# Fitting a nanobody to a receiver domain

A tyrosine on one of the target's strands offers its backbone for hydrogen bonding, with hydrophobic side chains lying nearby. The target is a response regulator receiver domain-containing protein from Flavobacteriaceae, and the binder is a nanobody.

Target: MLKSICIVDDSSIFLFTAEKMISFLNLAEEVITFKNGEEALTYFKNLKNNEQQFPDLTLLDINMPKMNGWEFLEALKELSIKALNIYIVSSSVDPTDIEKSNMYDVLNGYLYKPLSPEILREVIENCN

Starting nanobody: QVQLVESGGGLVQSGDSLRLSCTASGRTSLLILMGWYRQAPGKRRELVADILVNGELYYADSVKGRFTISRDNTKDTVYLQMNSLKPEDTAVYYCNALLHLVKNLYWGKGTQVTVSS

Predicted structure:
């Protein structure tokens, strides 16, 4: 069981569904959600500035308003913020995005929607 | 991680057929897709065909109607049936795979296909 999972996705349906699945399966004590990268970045900056613990797992959508997932990863890199585990969650399979992801050491990998309970458990096991 | 092993390459005449196969082993529960790329001498590696575990297919325009990708119902093996081969199809053919949880493609070592005129 993780202490905290952060989900950054502009889909209210995805946020609601993912939060309910995590709760029902007892996968984390806390789920923290943001609808765009800008709000998420503000949160991560706050944690860094206050020397507080980062989320154990962050699920990050690419296509979001205000600040997309790539811009969020770039901002973390520029600020030297080292999150423990960040995975992009994509609704489409595009191998060219894999090449782009190698530019970001902070990024741990990819997940592809829809997320099953089995895949979510696998991702959580990777966090330990 | 997965390991990919290709087979079925060889030397054939223009107009002939070949069937390539690729078997994945290892952490195959994370597979999203398997597919085929090819690289001719002096050229960039190009996507030929892929198949998602849900059955969705993609073909490059240059092979549509001649090549067919399929997946074994027992899973973890994909085939590329190559019909009406042309000298332009001469290349090393690489199996590839995409998995959850990683940020890289997995590649086989490749199998040579040579089509003589």

Numbering runs sequentially along each chain, not by an antibody scheme. All structures and outcomes here are computed, and none has been measured.

## CDR3 along the target strand

The nanobody's CDR3 loop pairs with that tyrosine, target Y110. Replacements are always in the binder, and the starting design is the first running best.

Rank L101R against the running best: which binds more strongly?

Result: The running best, by prediction. Binder L101 nestles among target Y87, L111, E122 and V123. The arginine variant cannot be placed reliably, perhaps because this largely hydrophobic pocket resists a charge.

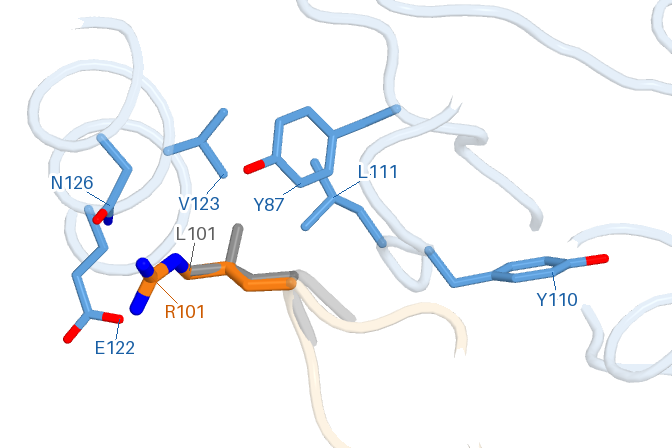
L101R near target Y87, L111 and V123, with the old side chain gray, the new orange and the target's residues blue. Here and below, any dashes link polar atoms that lie close in one sampled model; the text counts only contacts that most of the models share.

True or false: R27K/H100D/V102L weakens binding.

Result: True, it is predicted to weaken. Binder R27 forms a salt bridge with target E122, while H100 and V102 hydrogen-bond to the strand's backbone. The variant's position is uncertain, and no single replacement can be blamed.

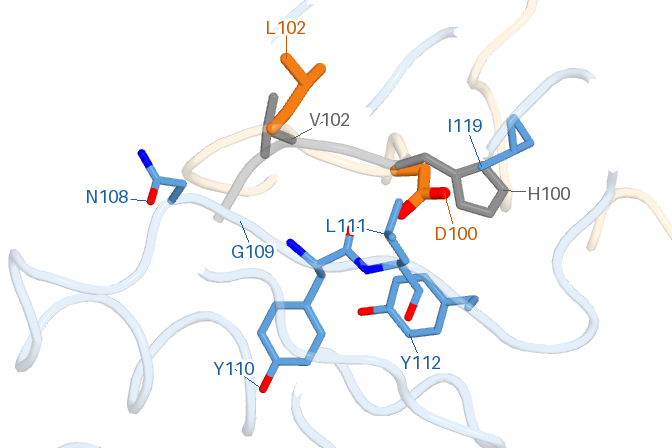
V102L and H100D, laid onto the earlier pose, near target Y110, L111 and Y112.

Does L105Y make a better binder?

Result: Yes, in the prediction. Leucine only grazes target P95 and I98, whereas tyrosine rests against both, so its broad ring probably covers more of this nonpolar patch. L105Y is carried forward.

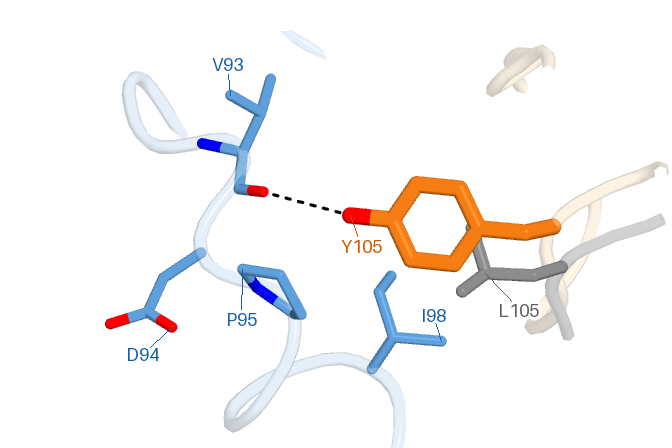
L105Y beside target P95 and I98.

Say whether H100Q/L101F/V102R hurts or helps.

Result: Neither; predicted binding is about the same. Binder Q100 keeps histidine's contacts, F101 trades target Y87 for I119, and R102 hydrogen-bonds to target Y110's backbone. Gains and losses may cancel, and the running best stays.

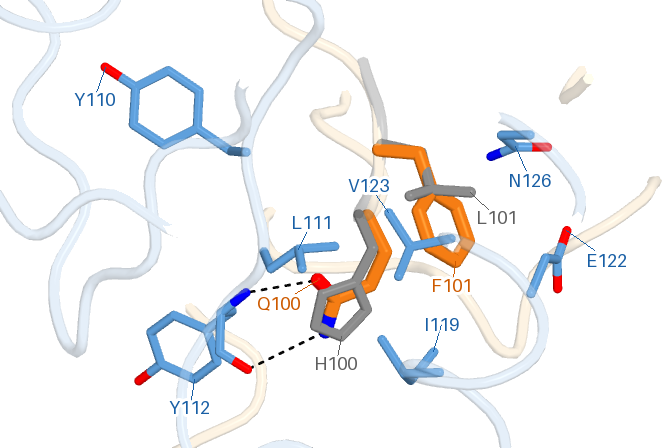
L101F and H100Q near target L111, Y112 and I119.

Does R27K/L52M/L101I leave binding intact?

Result: No, it impairs predicted binding. Binder K27 keeps the salt bridge, and M52 in CDR2 brushes target V93. However, I101 and H100 both lose target L111, so a poorer pocket fit is plausible, though not isolated.

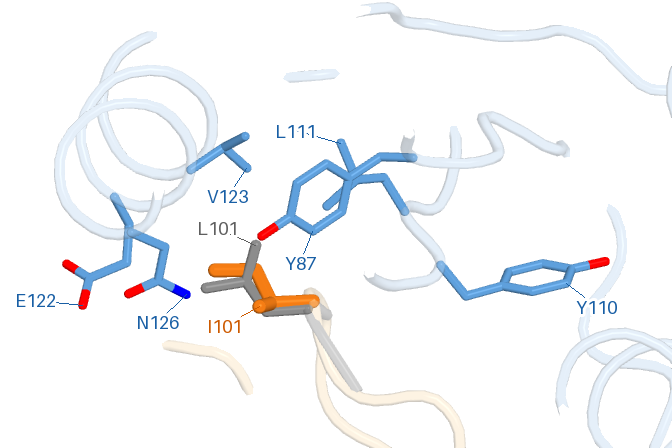
L101I near target Y87, L111 and V123.

## The flanks of CDR3, and CDR1

Rank L99M/H100V/K103T against the running best.

Result: The running best is predicted to be far stronger. Binder L99 hardly meets the target, but side chains H100 and K103 hydrogen-bond to its backbone, H100 at Y112 and K103 at Y104 and L107. Valine cannot form such a bond and threonine is probably too short, though the variant yields no trustworthy structure.

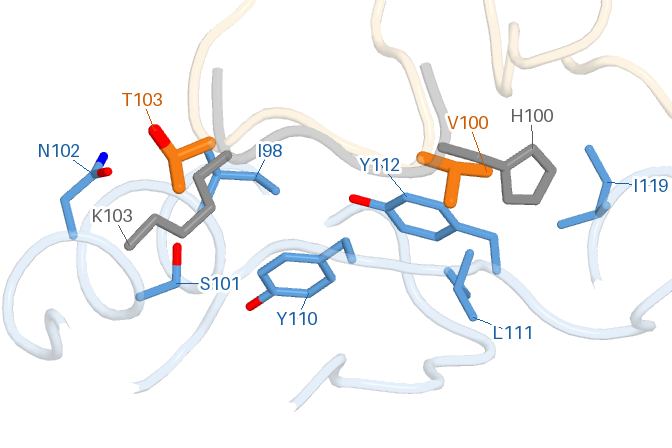
K103T and H100V, laid onto the earlier pose, near target S101, Y110 and Y112.

True or false: S29Y/L99F/K103R weakens binding.

Result: True, the predicted loss is large. Binder S29 and L99, both marginal contacts, become bulky rings, and arginine's wider tip may not fit where lysine's does. With no dependable pose, either could be responsible.

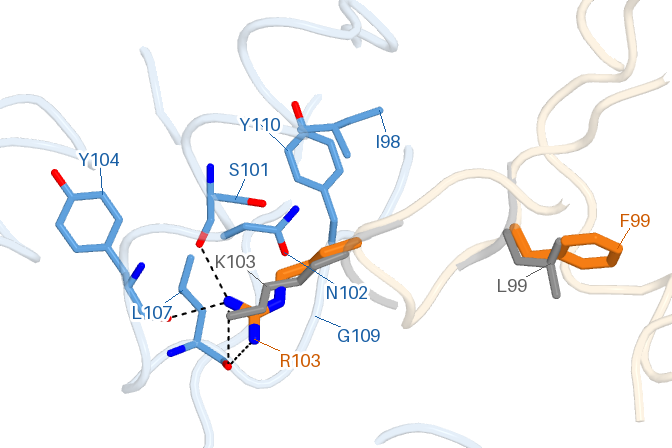
K103R and L99F near target S101, Y104 and L107.

Does L30S/I32V/L98Q make a better binder?

Result: No, a far worse one by prediction. Binder L30 leans on target E122, I32 on Y112, and L98 on V93, I98 and Y112. Each replacement is smaller or more polar, so lost hydrophobic contact may explain the unresolved placement.

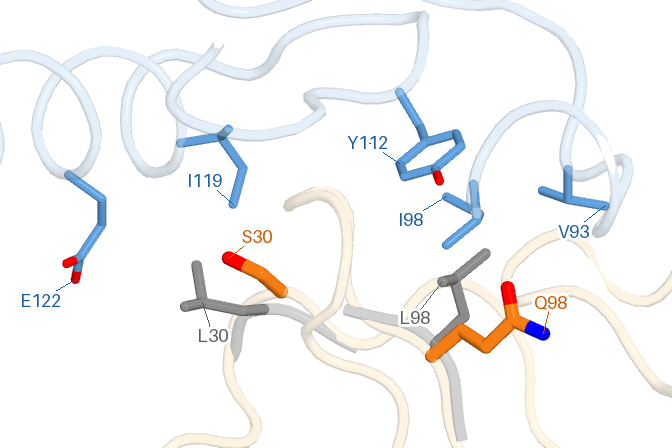
L98Q and L30S, laid onto the earlier pose, near target I98, Y112 and E122.

## Around target L111 and E122

Say whether L101F alone hurts or helps.

Result: It is predicted to hurt. Leucine fits the pocket beside target L111, while phenylalanine, in this sequence, leaves the binding mode uncertain. Its rigid ring may need adjustments nearby.

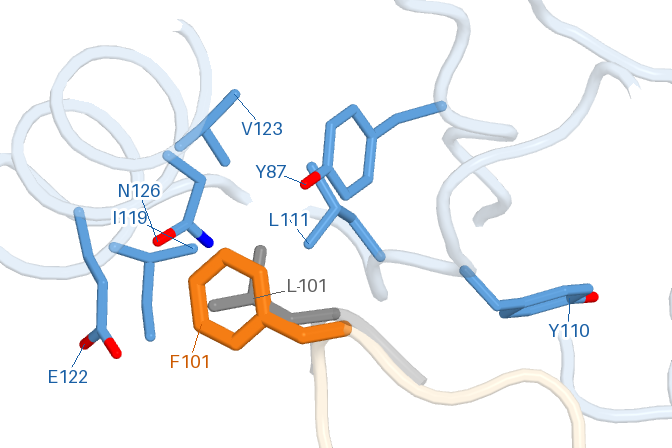
L101F near target Y87, L111 and V123.

Does L101F/V102R/Y105L leave binding intact?

Result: Yes, and predicted binding improves. Binder F101 keeps leucine's partners and adds target I119, R102 bonds to target Y110's backbone, and the restored L105 holds target I98. Elsewhere, binder I32, D50 and V53 gain contacts. Since L101F alone fares worse, the ring seems to depend on its companions. All three replacements are carried forward.

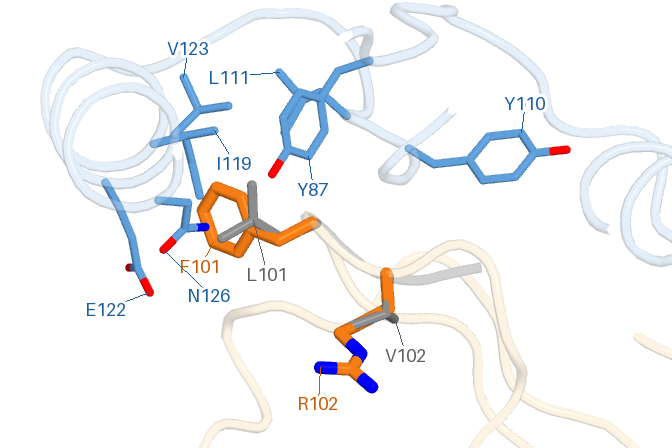
L101F and V102R near target Y110, L111 and I119.

Rank L30Y against the running best.

Result: The running best is computed to bind far more strongly. In CDR1, tyrosine presses against target I119 and hydrogen-bonds to E122, improving on leucine's faint touch. Yet binder D50, E56 and K103 lose target P95, S92 and N108, respectively. The ring may lever the nanobody out of position.

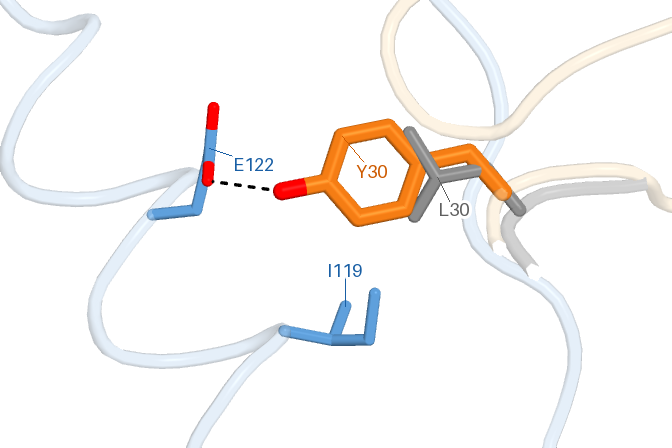
L30Y beside target I119 and E122.

True or false: F101W weakens binding.

Result: True, sharply so in the prediction. Phenylalanine spans the pocket from target Y87 to I119. Tryptophan produces no convincing complex, and its double ring is probably too large.

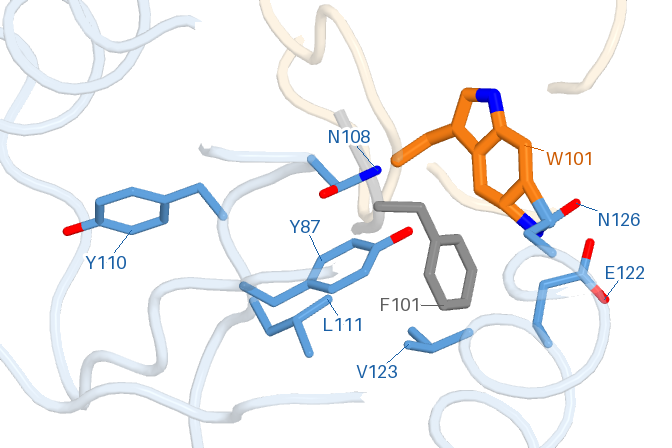
F101W near target Y87, L111 and V123.

## From target P95 back to the strand

Does Y58N make a better binder?

Result: No, it is predicted to be worse. In CDR2, Y58 rests on target P95, a common pairing of aromatic ring and proline. Asparagine merely skims target V93, and binder I32, D50 and E56 also lose contacts, suggesting that the ring steadies this edge.

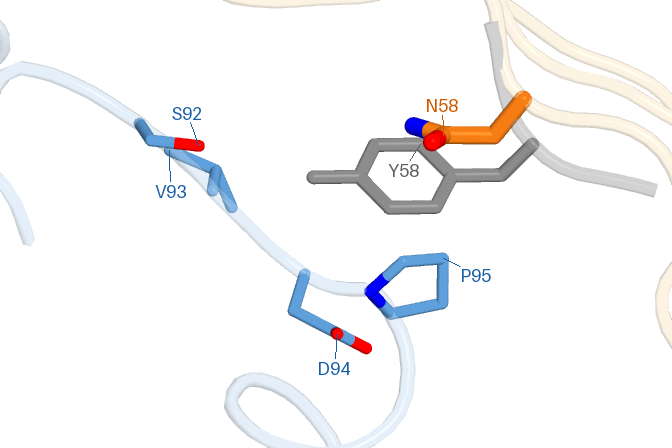
Y58N near target V93 and P95.

Say whether L98Y hurts or helps.

Result: It hurts predicted binding greatly. Binder L98 sits against target I98 and Y110. The tyrosine variant has no reliable placement; the space may suit only a compact, nonpolar side chain.

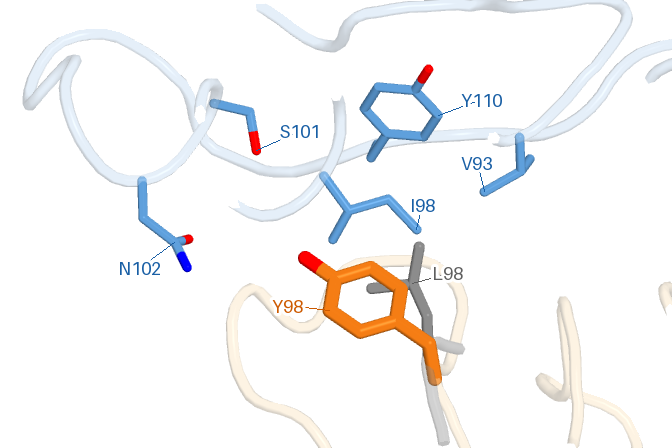
L98Y near target I98 and Y110.

Does F101Q leave binding intact?

Result: No, predicted binding falls steeply. Glutamine puts a polar amide where the ring meets target L111, I119 and V123. The pose is unresolved, consistent with a pocket that prefers hydrocarbon.

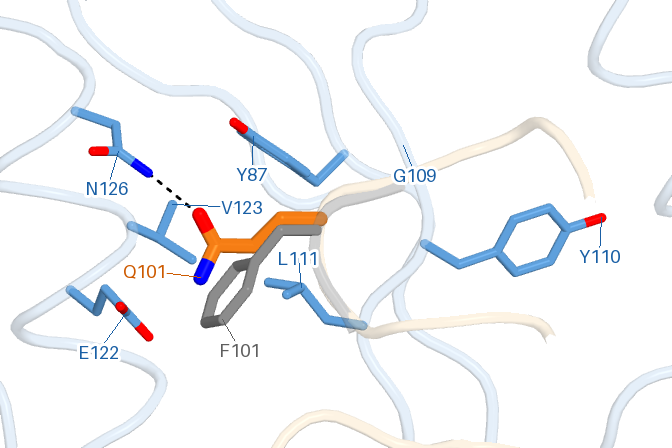
F101Q near target Y87, L111 and V123.

Rank L98E/F101Y/R102L against the running best.

Result: The running best leads by far in the prediction. The variant brings a charge toward target I98 and a hydroxyl toward the pocket, and replaces the arginine on the paired strand. No credible pose emerges to separate these effects.

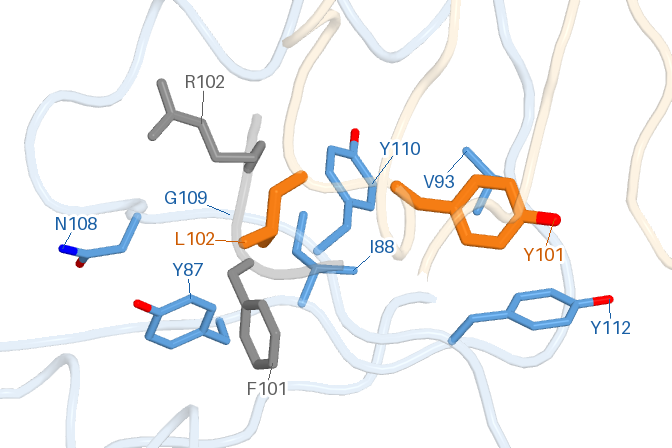
F101Y and R102L, laid onto the earlier pose, near target Y87, Y110 and Y112.

True or false: H100Q weakens binding.

Result: False, it is predicted to strengthen it. Glutamine keeps histidine's contact with target L111 and Y112 and the hydrogen bond to Y112's backbone, while losing I119. These contacts do not explain the gain, though a flexible amide might bond with less strain. H100Q is kept.

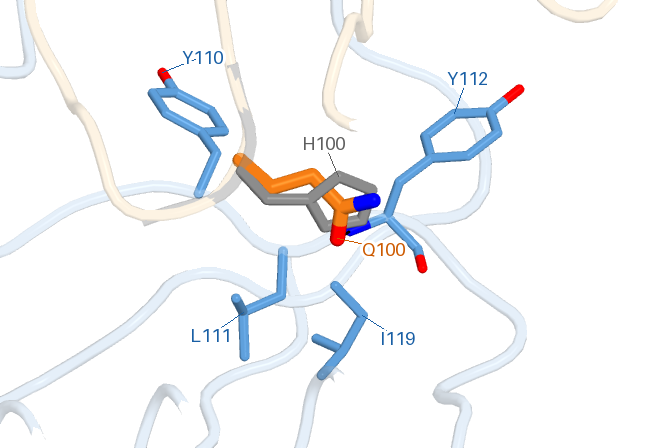
H100Q near target L111, Y112 and I119.

## What this target wants

The overall best carries H100Q/L101F/V102R, with leucine back at 105. Its modelled interface is confident, and it is predicted to bind far better than the start.

Final nanobody: QVQLVESGGGLVQSGDSLRLSCTASGRTSLLILMGWYRQAPGKRRELVADILVNGELYYADSVKGRFTISRDNTKDTVYLQMNSLKPEDTAVYYCNALLQFRKNLYWGKGTQVTVSS

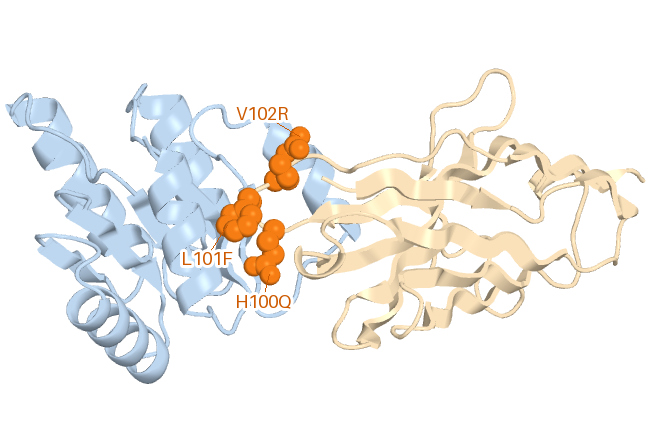
The final complex, target pale blue and binder pale orange, with side chains that differ from the start as orange spheres.

The predictions favor a CDR3 whose backbone pairs with target Y110 at binder positions 101 and 102. Position 101 needs a hydrophobic side chain against target L111 and V123: leucine, or phenylalanine when accompanied by R102 and L105. On either side, glutamine at 100 and lysine at 103 bond to the target's backbone, although lysine's role is never tested alone.

They also favor binder L98 against target I98 and binder Y58 on target P95, while R27 retains its salt bridge to target E122. Position 105 depends on context: tyrosine improves the starting design, but with Q100, F101 and R102 present, leucine fares better.

The predictions argue against charged, polar or oversized side chains at binder 101, tyrosine at 30 or 98, and trading the ring at 58 for a small polar group.